Substitutions in a minibinder against an ArsR-type protein

A phenylalanine on one of the target's helices stands out at this site, met by side chains from two binder helices at once. The target is a bacterial HTH arsR-type domain-containing protein, and the binder has 78 residues in three helices. All structures and binding effects here are model predictions, so experiments might show something different.

Target sequence: MDQPTVIKVTKALADPTRFGILQAIATHGEQCCGDLAKQFPITQATCSQHLKILAEASLVTMRREGQFNYYTFVPGTFESYQQALSESFINTGISTGSSHLS

Starting binder: SEEEERERLDALLEAVKRAVERAREELSPEELERLERLIRMAEESAHDLEKYELAINLLVIPFFQAMARAREERERRQ

This is the structural model for those sequences.
Amino acid sequence: MDQPTVIKVTKALADPTRFGILQAIATHGEQCCGDLAKQFPITQATCSQHLKILAEASLVTMRREGQFNYYTFVPGTFESYQQALSESFINTGISTGSSHLS
Amino acid sequence: SEEEERERLDALLEAVKRAVERAREELSPEELERLERLIRMAEESAHDLEKYELAINLLVIPFFQAMARAREERERRQ
Repeated sequence: MDQPTVIKVTKALADPTRFGILQAIATHGEQCCGDLAKQFPITQATCSQHLKILAEASLVTMRREGQFNYYTFVPGTFESYQQALSESFINTGISTGSSHLS
Repeated sequence: SEEEERERLDALLEAVKRAVERAREELSPEELERLERLIRMAEESAHDLEKYELAINLLVIPFFQAMARAREERERRQ
């Protein structure tokens, strides 16, 4: 995962409501925008904007079925993101201890 | 501004804490202990916004990995 993509994922996760939307999808499985908007104090238009940001960061995938857009969680993006952060992590010393890689 | 960024990170950490509570019954004891430890590390990093944001991101990863594992287990039982 390159640096522009790391930044995109970081920004996608940086909104509390968007984080909650992602959790709802990860927990309950595939959901449409309308159902997600009912679970949060947001309009459907705002929910759609959040889902677009999540999809652009590859945290969810969208499929269209009839008049509805359905969103599914993409867990593999987190493995790539974790690897990229581990490289940055070594420079910050945020962990409890040492890196075993050296 | 720095104060706006701190308020955003505080709100984000609170959202993660609520998410962990909603998922508590689906998390293993080991996963829950790890996540609670990472939450405390994020709270302790709040004085340095760069460290605070990194700590929250490092918390979010194992949370969603645990959610994926829990979902796979539910599907396997069917």

Target residues are labelled as such, and all others belong to the binder. Each step modifies the reference, meaning the best design so far, and is compared with it.

The first step combines R8I and F63W. Arg8, in helix 1, hydrogen-bonds to the backbone of target Ala14, while Phe63, in helix 3, lies against that prominent phenylalanine, target Phe19, and target Gln23. The predicted effect on binding is very unfavorable. No reliable complex emerges, perhaps because isoleucine cannot make the hydrogen bond or tryptophan is too bulky.

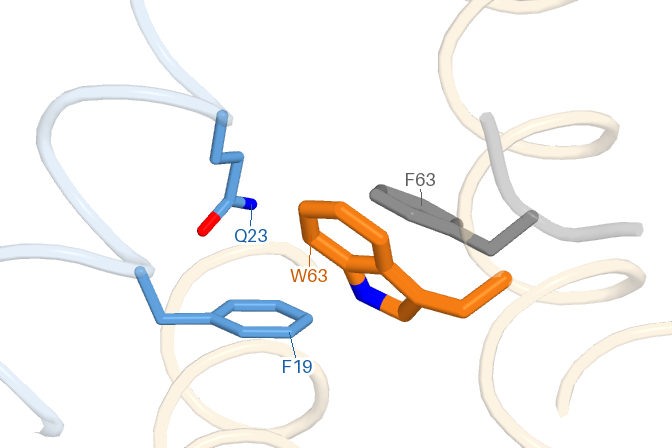
F63W beside target Phe19 and Gln23, with the old side chain gray, the new one orange and target residues blue. These views use one predicted model apiece and draw its polar contacts as dashes; the text goes by what most predictions agree on, which may be fewer bonds.

Next come A11M, L12M and K51W. Ala11 grazes target Pro16, Leu12 covers target Ala14, Pro16 and Phe19, and Lys51, in helix 3, meets target Ile94. With these in place, the target is predicted to be engaged worse than by the reference. Met11 rests on target Pro16, Met12 adds target Asp15, and Trp51 keeps lysine's partner, so the contacts do not explain the decline.

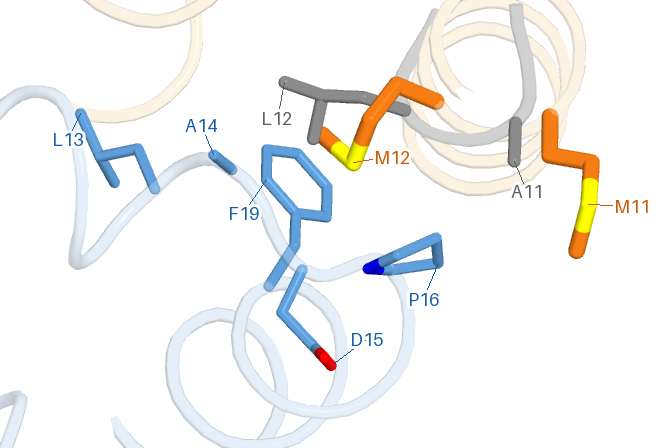
L12M and A11M near target Ala14, Asp15, Pro16 and Phe19.

M41F and L54Y alter Met41, which reaches from helix 2 to target Ser95 and Thr96, and Leu54, which touches target Phe89, Thr92 and Ile94. For this variant, computed binding strength shrinks sharply. Its placement is uncertain, but tyrosine's large, polar-tipped ring may fit poorly in leucine's space.

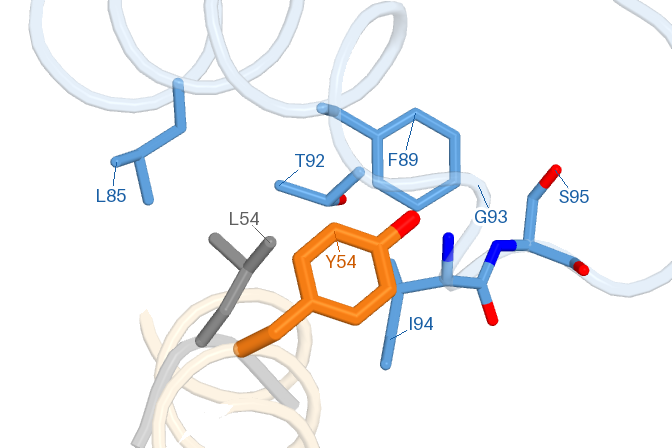
L54Y, overlaid on the earlier pose, near target Phe89, Thr92 and Ile94.

L54Y is then joined by R22M and L58E. Arg22 hydrogen-bonds to target Gln23, and Leu58, a turn from Leu54, contacts target Leu85 and Phe89. In the model, this variant seems to bind far less strongly than the reference. No dependable pose results, and placing a charged glutamate against hydrophobic residues is one plausible cost.

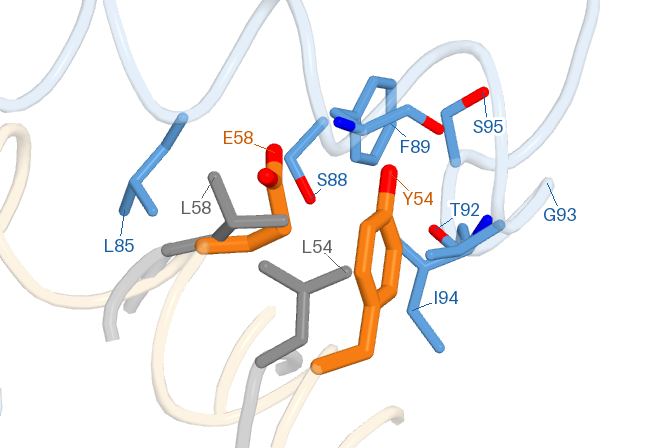
L54Y and L58E, overlaid on the earlier pose, near target Leu85 and Phe89.

L12D and F64Y change Leu12, beside target Phe19, and Phe64, which nestles among target Phe19, Leu22, Gln23, Ala26, Phe73 and Phe78. The pair greatly weakens predicted binding. The binder cannot be placed with confidence, possibly because both substitutions bring polar groups into largely nonpolar surroundings.

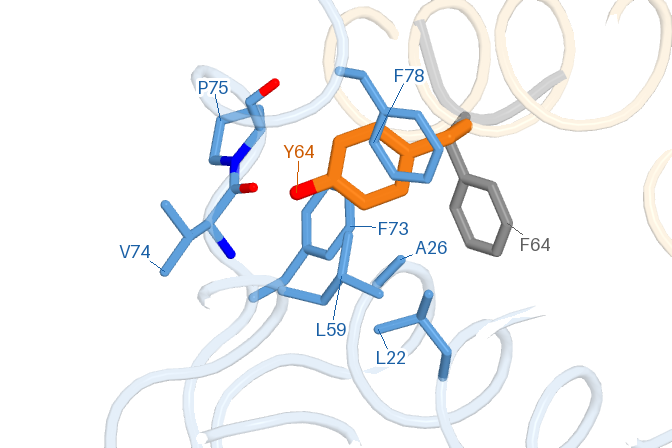
F64Y, overlaid on the earlier pose, among target Leu22, Ala26, Phe73 and Phe78.

L58A shortens the leucine on target Leu85 and Phe89, and Q65L replaces a glutamine hydrogen-bonded to target Gln82. Together they likely make a looser binder, by prediction. Leu65 touches target Phe78, Glu79 and Gln82, but Ala58 loses target Leu85 and Val60 loses target Phe78. The lost packing may outweigh the gain.

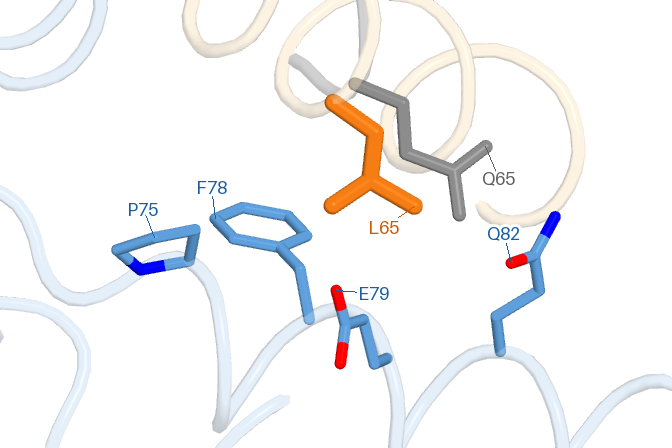
Q65L near target Phe78, Glu79 and Gln82.

A68Y enlarges a helix 3 alanine that only brushes target Pro75. The predicted effect is very favorable, and this variant becomes the reference. Tyr68 lies against target Phe73 and Pro75, probably covering nonpolar surface that a methyl group cannot reach. Because the substitution comes alone, the gain can be assigned to it.

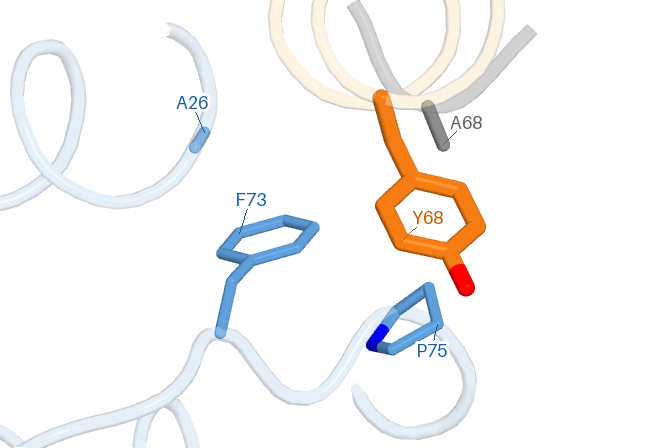
A68Y beside target Ala26, Phe73 and Pro75.

The following step makes V16A, E26D and L54M. Val16 touches target Phe19, Glu26 has no steady partner, and Leu54 now rests on target Phe89. With these in place, modelled engagement is worse than for the reference. Ala16 and Met54 keep those partners, and Asp26 skims target Thr27. Alanine may cover the ring less fully, though the contacts give no clear cause.

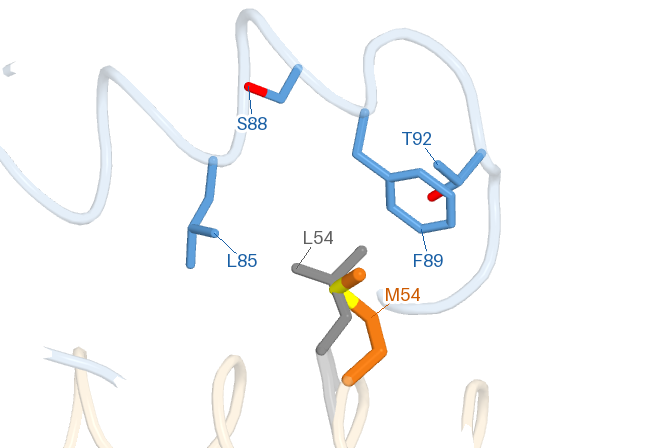
L54M near target Leu85 and Phe89.

L12V trims the leucine that currently touches target Ala14 and Phe19. Predicted binding strength shrinks. Val12 retains only target Phe19, and Arg8 loses its hydrogen bond to the target backbone, suggesting that leucine's reach helps seat helix 1.

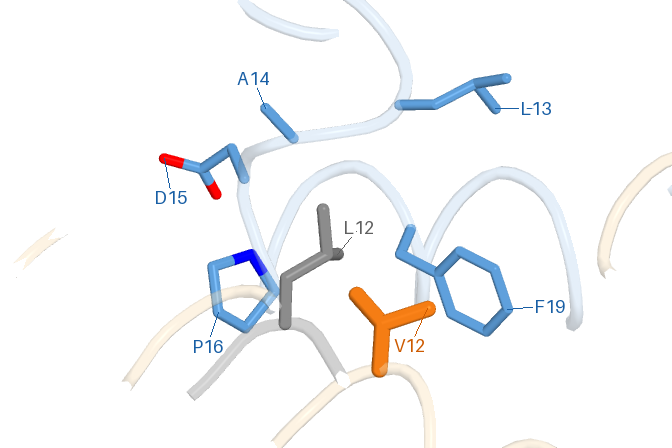
L12V beside target Ala14, Pro16 and Phe19.

K51W, A55S and R74M all lie in helix 3. Lys51 meets target Ile94, Ala55 grazes target Phe89, and Arg74 hydrogen-bonds to the backbone of target Thr27. The modelled variant appears to bind much less strongly than the reference. Trp51 spreads over target Ile94, Ser95 and Thr96, but Ser55 and Met74 make no steady contact. Losing the hydrogen bond may contribute.

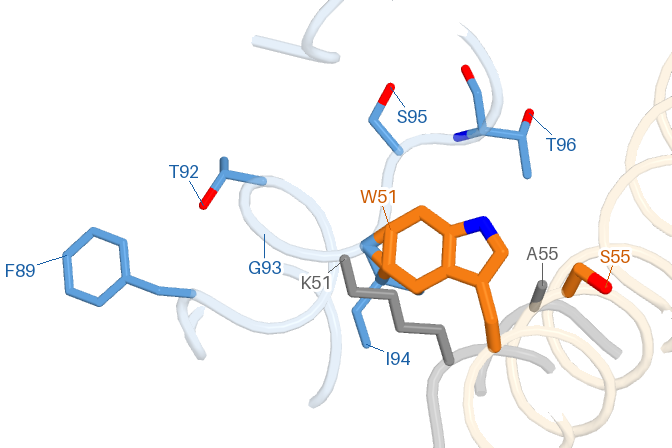
K51W and A55S near target Phe89, Ile94, Ser95 and Thr96.

L12V returns with R37V and F63L. Leu12 and Phe63 share target Phe19, Phe63 also meets target Gln23, and Arg37 has no stable partner. The combination weakens predicted binding. Val12 now touches target Ala14 and Pro16 but misses target Phe19, while Leu63 loses target Gln23. Both replacements may be too small.

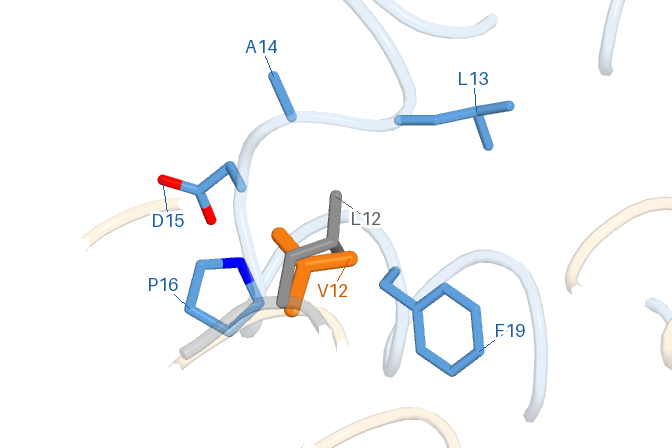
L12V with target Ala14, Pro16 and Phe19.

M41F is now paired with F64L. Met41 only brushes target Ser95, while Phe64 occupies the pocket around target Leu22 and Phe78. The pair likely makes a tighter binder, by prediction, and both are carried forward. Phe41 reaches target Phe89, and Leu64 keeps target Phe19, Leu22, Gln23 and Phe78 while releasing target Ala26 and Phe73. Either the new aromatic contact or an easier pocket fit could help. The result also casts suspicion on L54Y in the earlier M41F pairing.

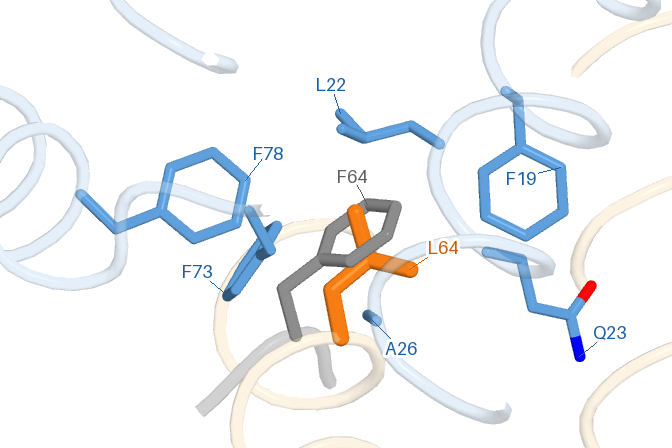
F64L among target Phe19, Leu22, Gln23 and Phe78.

L58I and R71Q change Leu58, now on target Leu85, and Arg71, which runs along target Thr27, His28 and Gly29. The computed effect is strongly unfavorable. Gln71 keeps the same neighbors, whereas Ile58 loses steady contact. Isoleucine's branching near the backbone may spoil the fit, though arginine's lost charge could also matter.

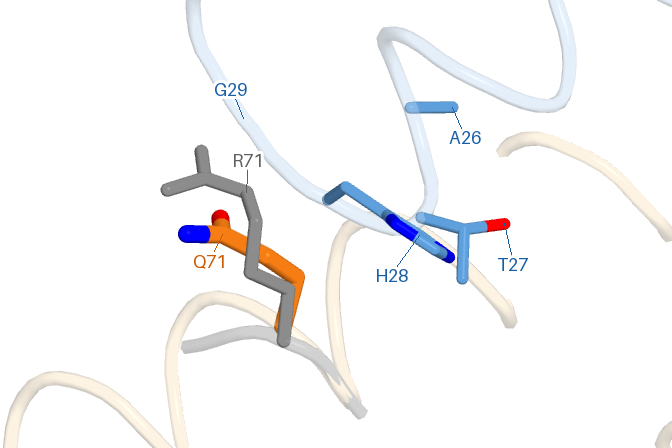
R71Q beside target Thr27, His28 and Gly29.

L12F and N57Y introduce aromatic rings. Leu12 touches target Ala14, Pro16 and Phe19, while Asn57, in helix 3, contacts target Leu13 and hydrogen-bonds to target Tyr81. With both in place, predicted engagement is far worse. Phe12 keeps leucine's partners, but Tyr57 trades target Tyr81 for target Thr10 and Ala14, and Glu53 loses target Thr10. The missing hydrogen bond and crowding are plausible causes.

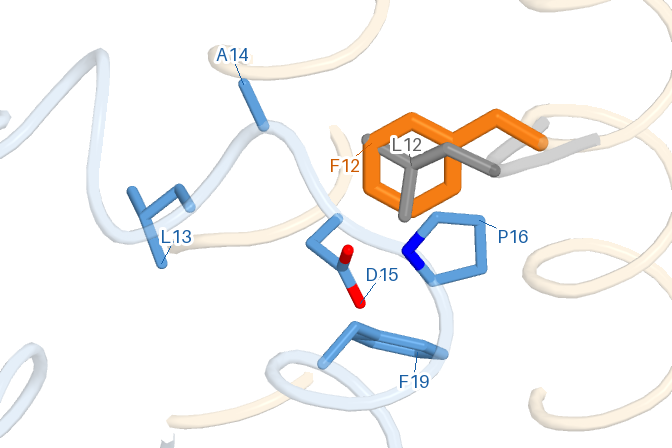
L12F beside target Ala14, Pro16 and Phe19.

D10R, A15Q and Q65L come together. Asp10 has no steady partner, Ala15 grazes target Pro16 and Phe19, and Gln65 now touches target Phe78. Predicted binding strength grows, and all three enter the reference. Arg10 makes no steady contact, Gln15 presses against both of alanine's neighbors and hydrogen-bonds to the backbone of target Pro16, and Leu65 covers target Pro75, Phe78 and Glu79. Either contacting residue could supply the gain, and the earlier decline with Q65L may have come from L58A.

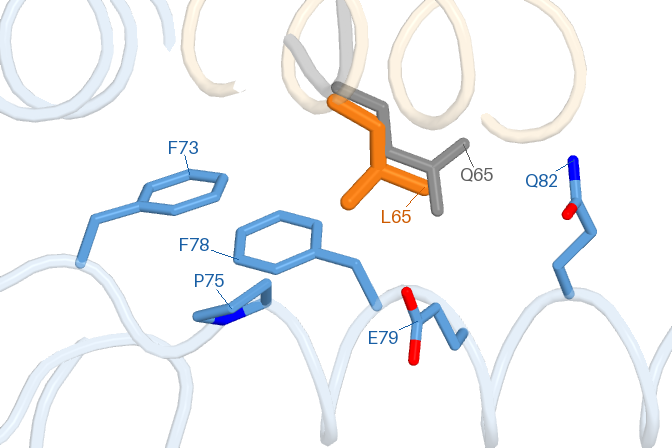
Q65L near target Pro75, Phe78 and Glu79.

L54M, alone this time, replaces a leucine now touching target Leu85. The modelled variant seems to bind about as strongly as the reference, which is retained. Met54 contacts target Phe89 instead, apparently an even hydrophobic exchange.

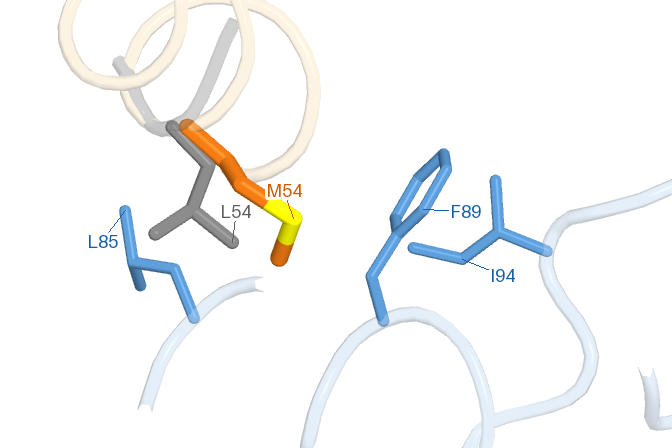
L54M near target Leu85, Phe89 and Ile94.

S45F changes a helix 2 serine with no steady target contact. It leaves predicted binding essentially unchanged and is not kept. Phe45 finds no lasting partner either, probably because it lies outside the interface.

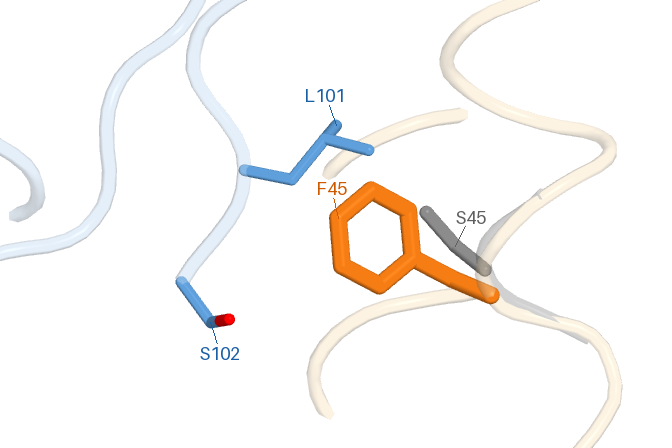
S45F with target Leu101 and Ser102.

The best design overall carries D10R, A15Q, M41F, F64L, Q65L and A68Y. It is predicted to bind far better than the start, with a confidently modelled interface.

Final binder: SEEEERERLRALLEQVKRAVERAREELSPEELERLERLIRFAEESAHDLEKYELAINLLVIPFLLAMYRAREERERRQ

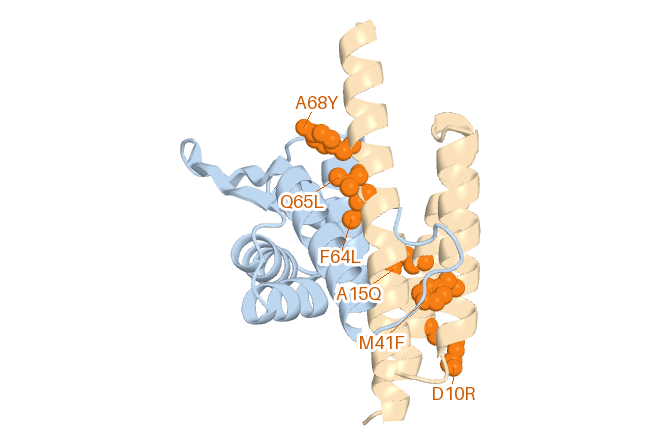
The final complex, with the target pale blue, the binder pale orange and the changed side chains as orange spheres.

The predictions favor a closely fitted hydrophobic face. Leu12, Val16, Val60, Phe63 and Leu64 surround target Phe19, Ile61 and Leu65 cover target Phe78, and Leu58 meets target Leu85 and Phe89. The clearest gain is Tyr68, whose ring reaches target Phe73 and Pro75, while position 54 accepts leucine or methionine. Around this core, the favored design has polar side chains that supply hydrogen bonds: Arg8, Gln15 and Arg74 to the target backbone, and Asn57 to target Tyr81.

The predictions discourage shortening Leu12. With less certainty, since those substitutions came in groups, they also argue against replacing Leu58 or Phe63, putting charges at positions 12 or 58, placing tyrosine at positions 54, 57 or 64 or tryptophan at 51, and giving up Arg8, Arg71 or Arg74.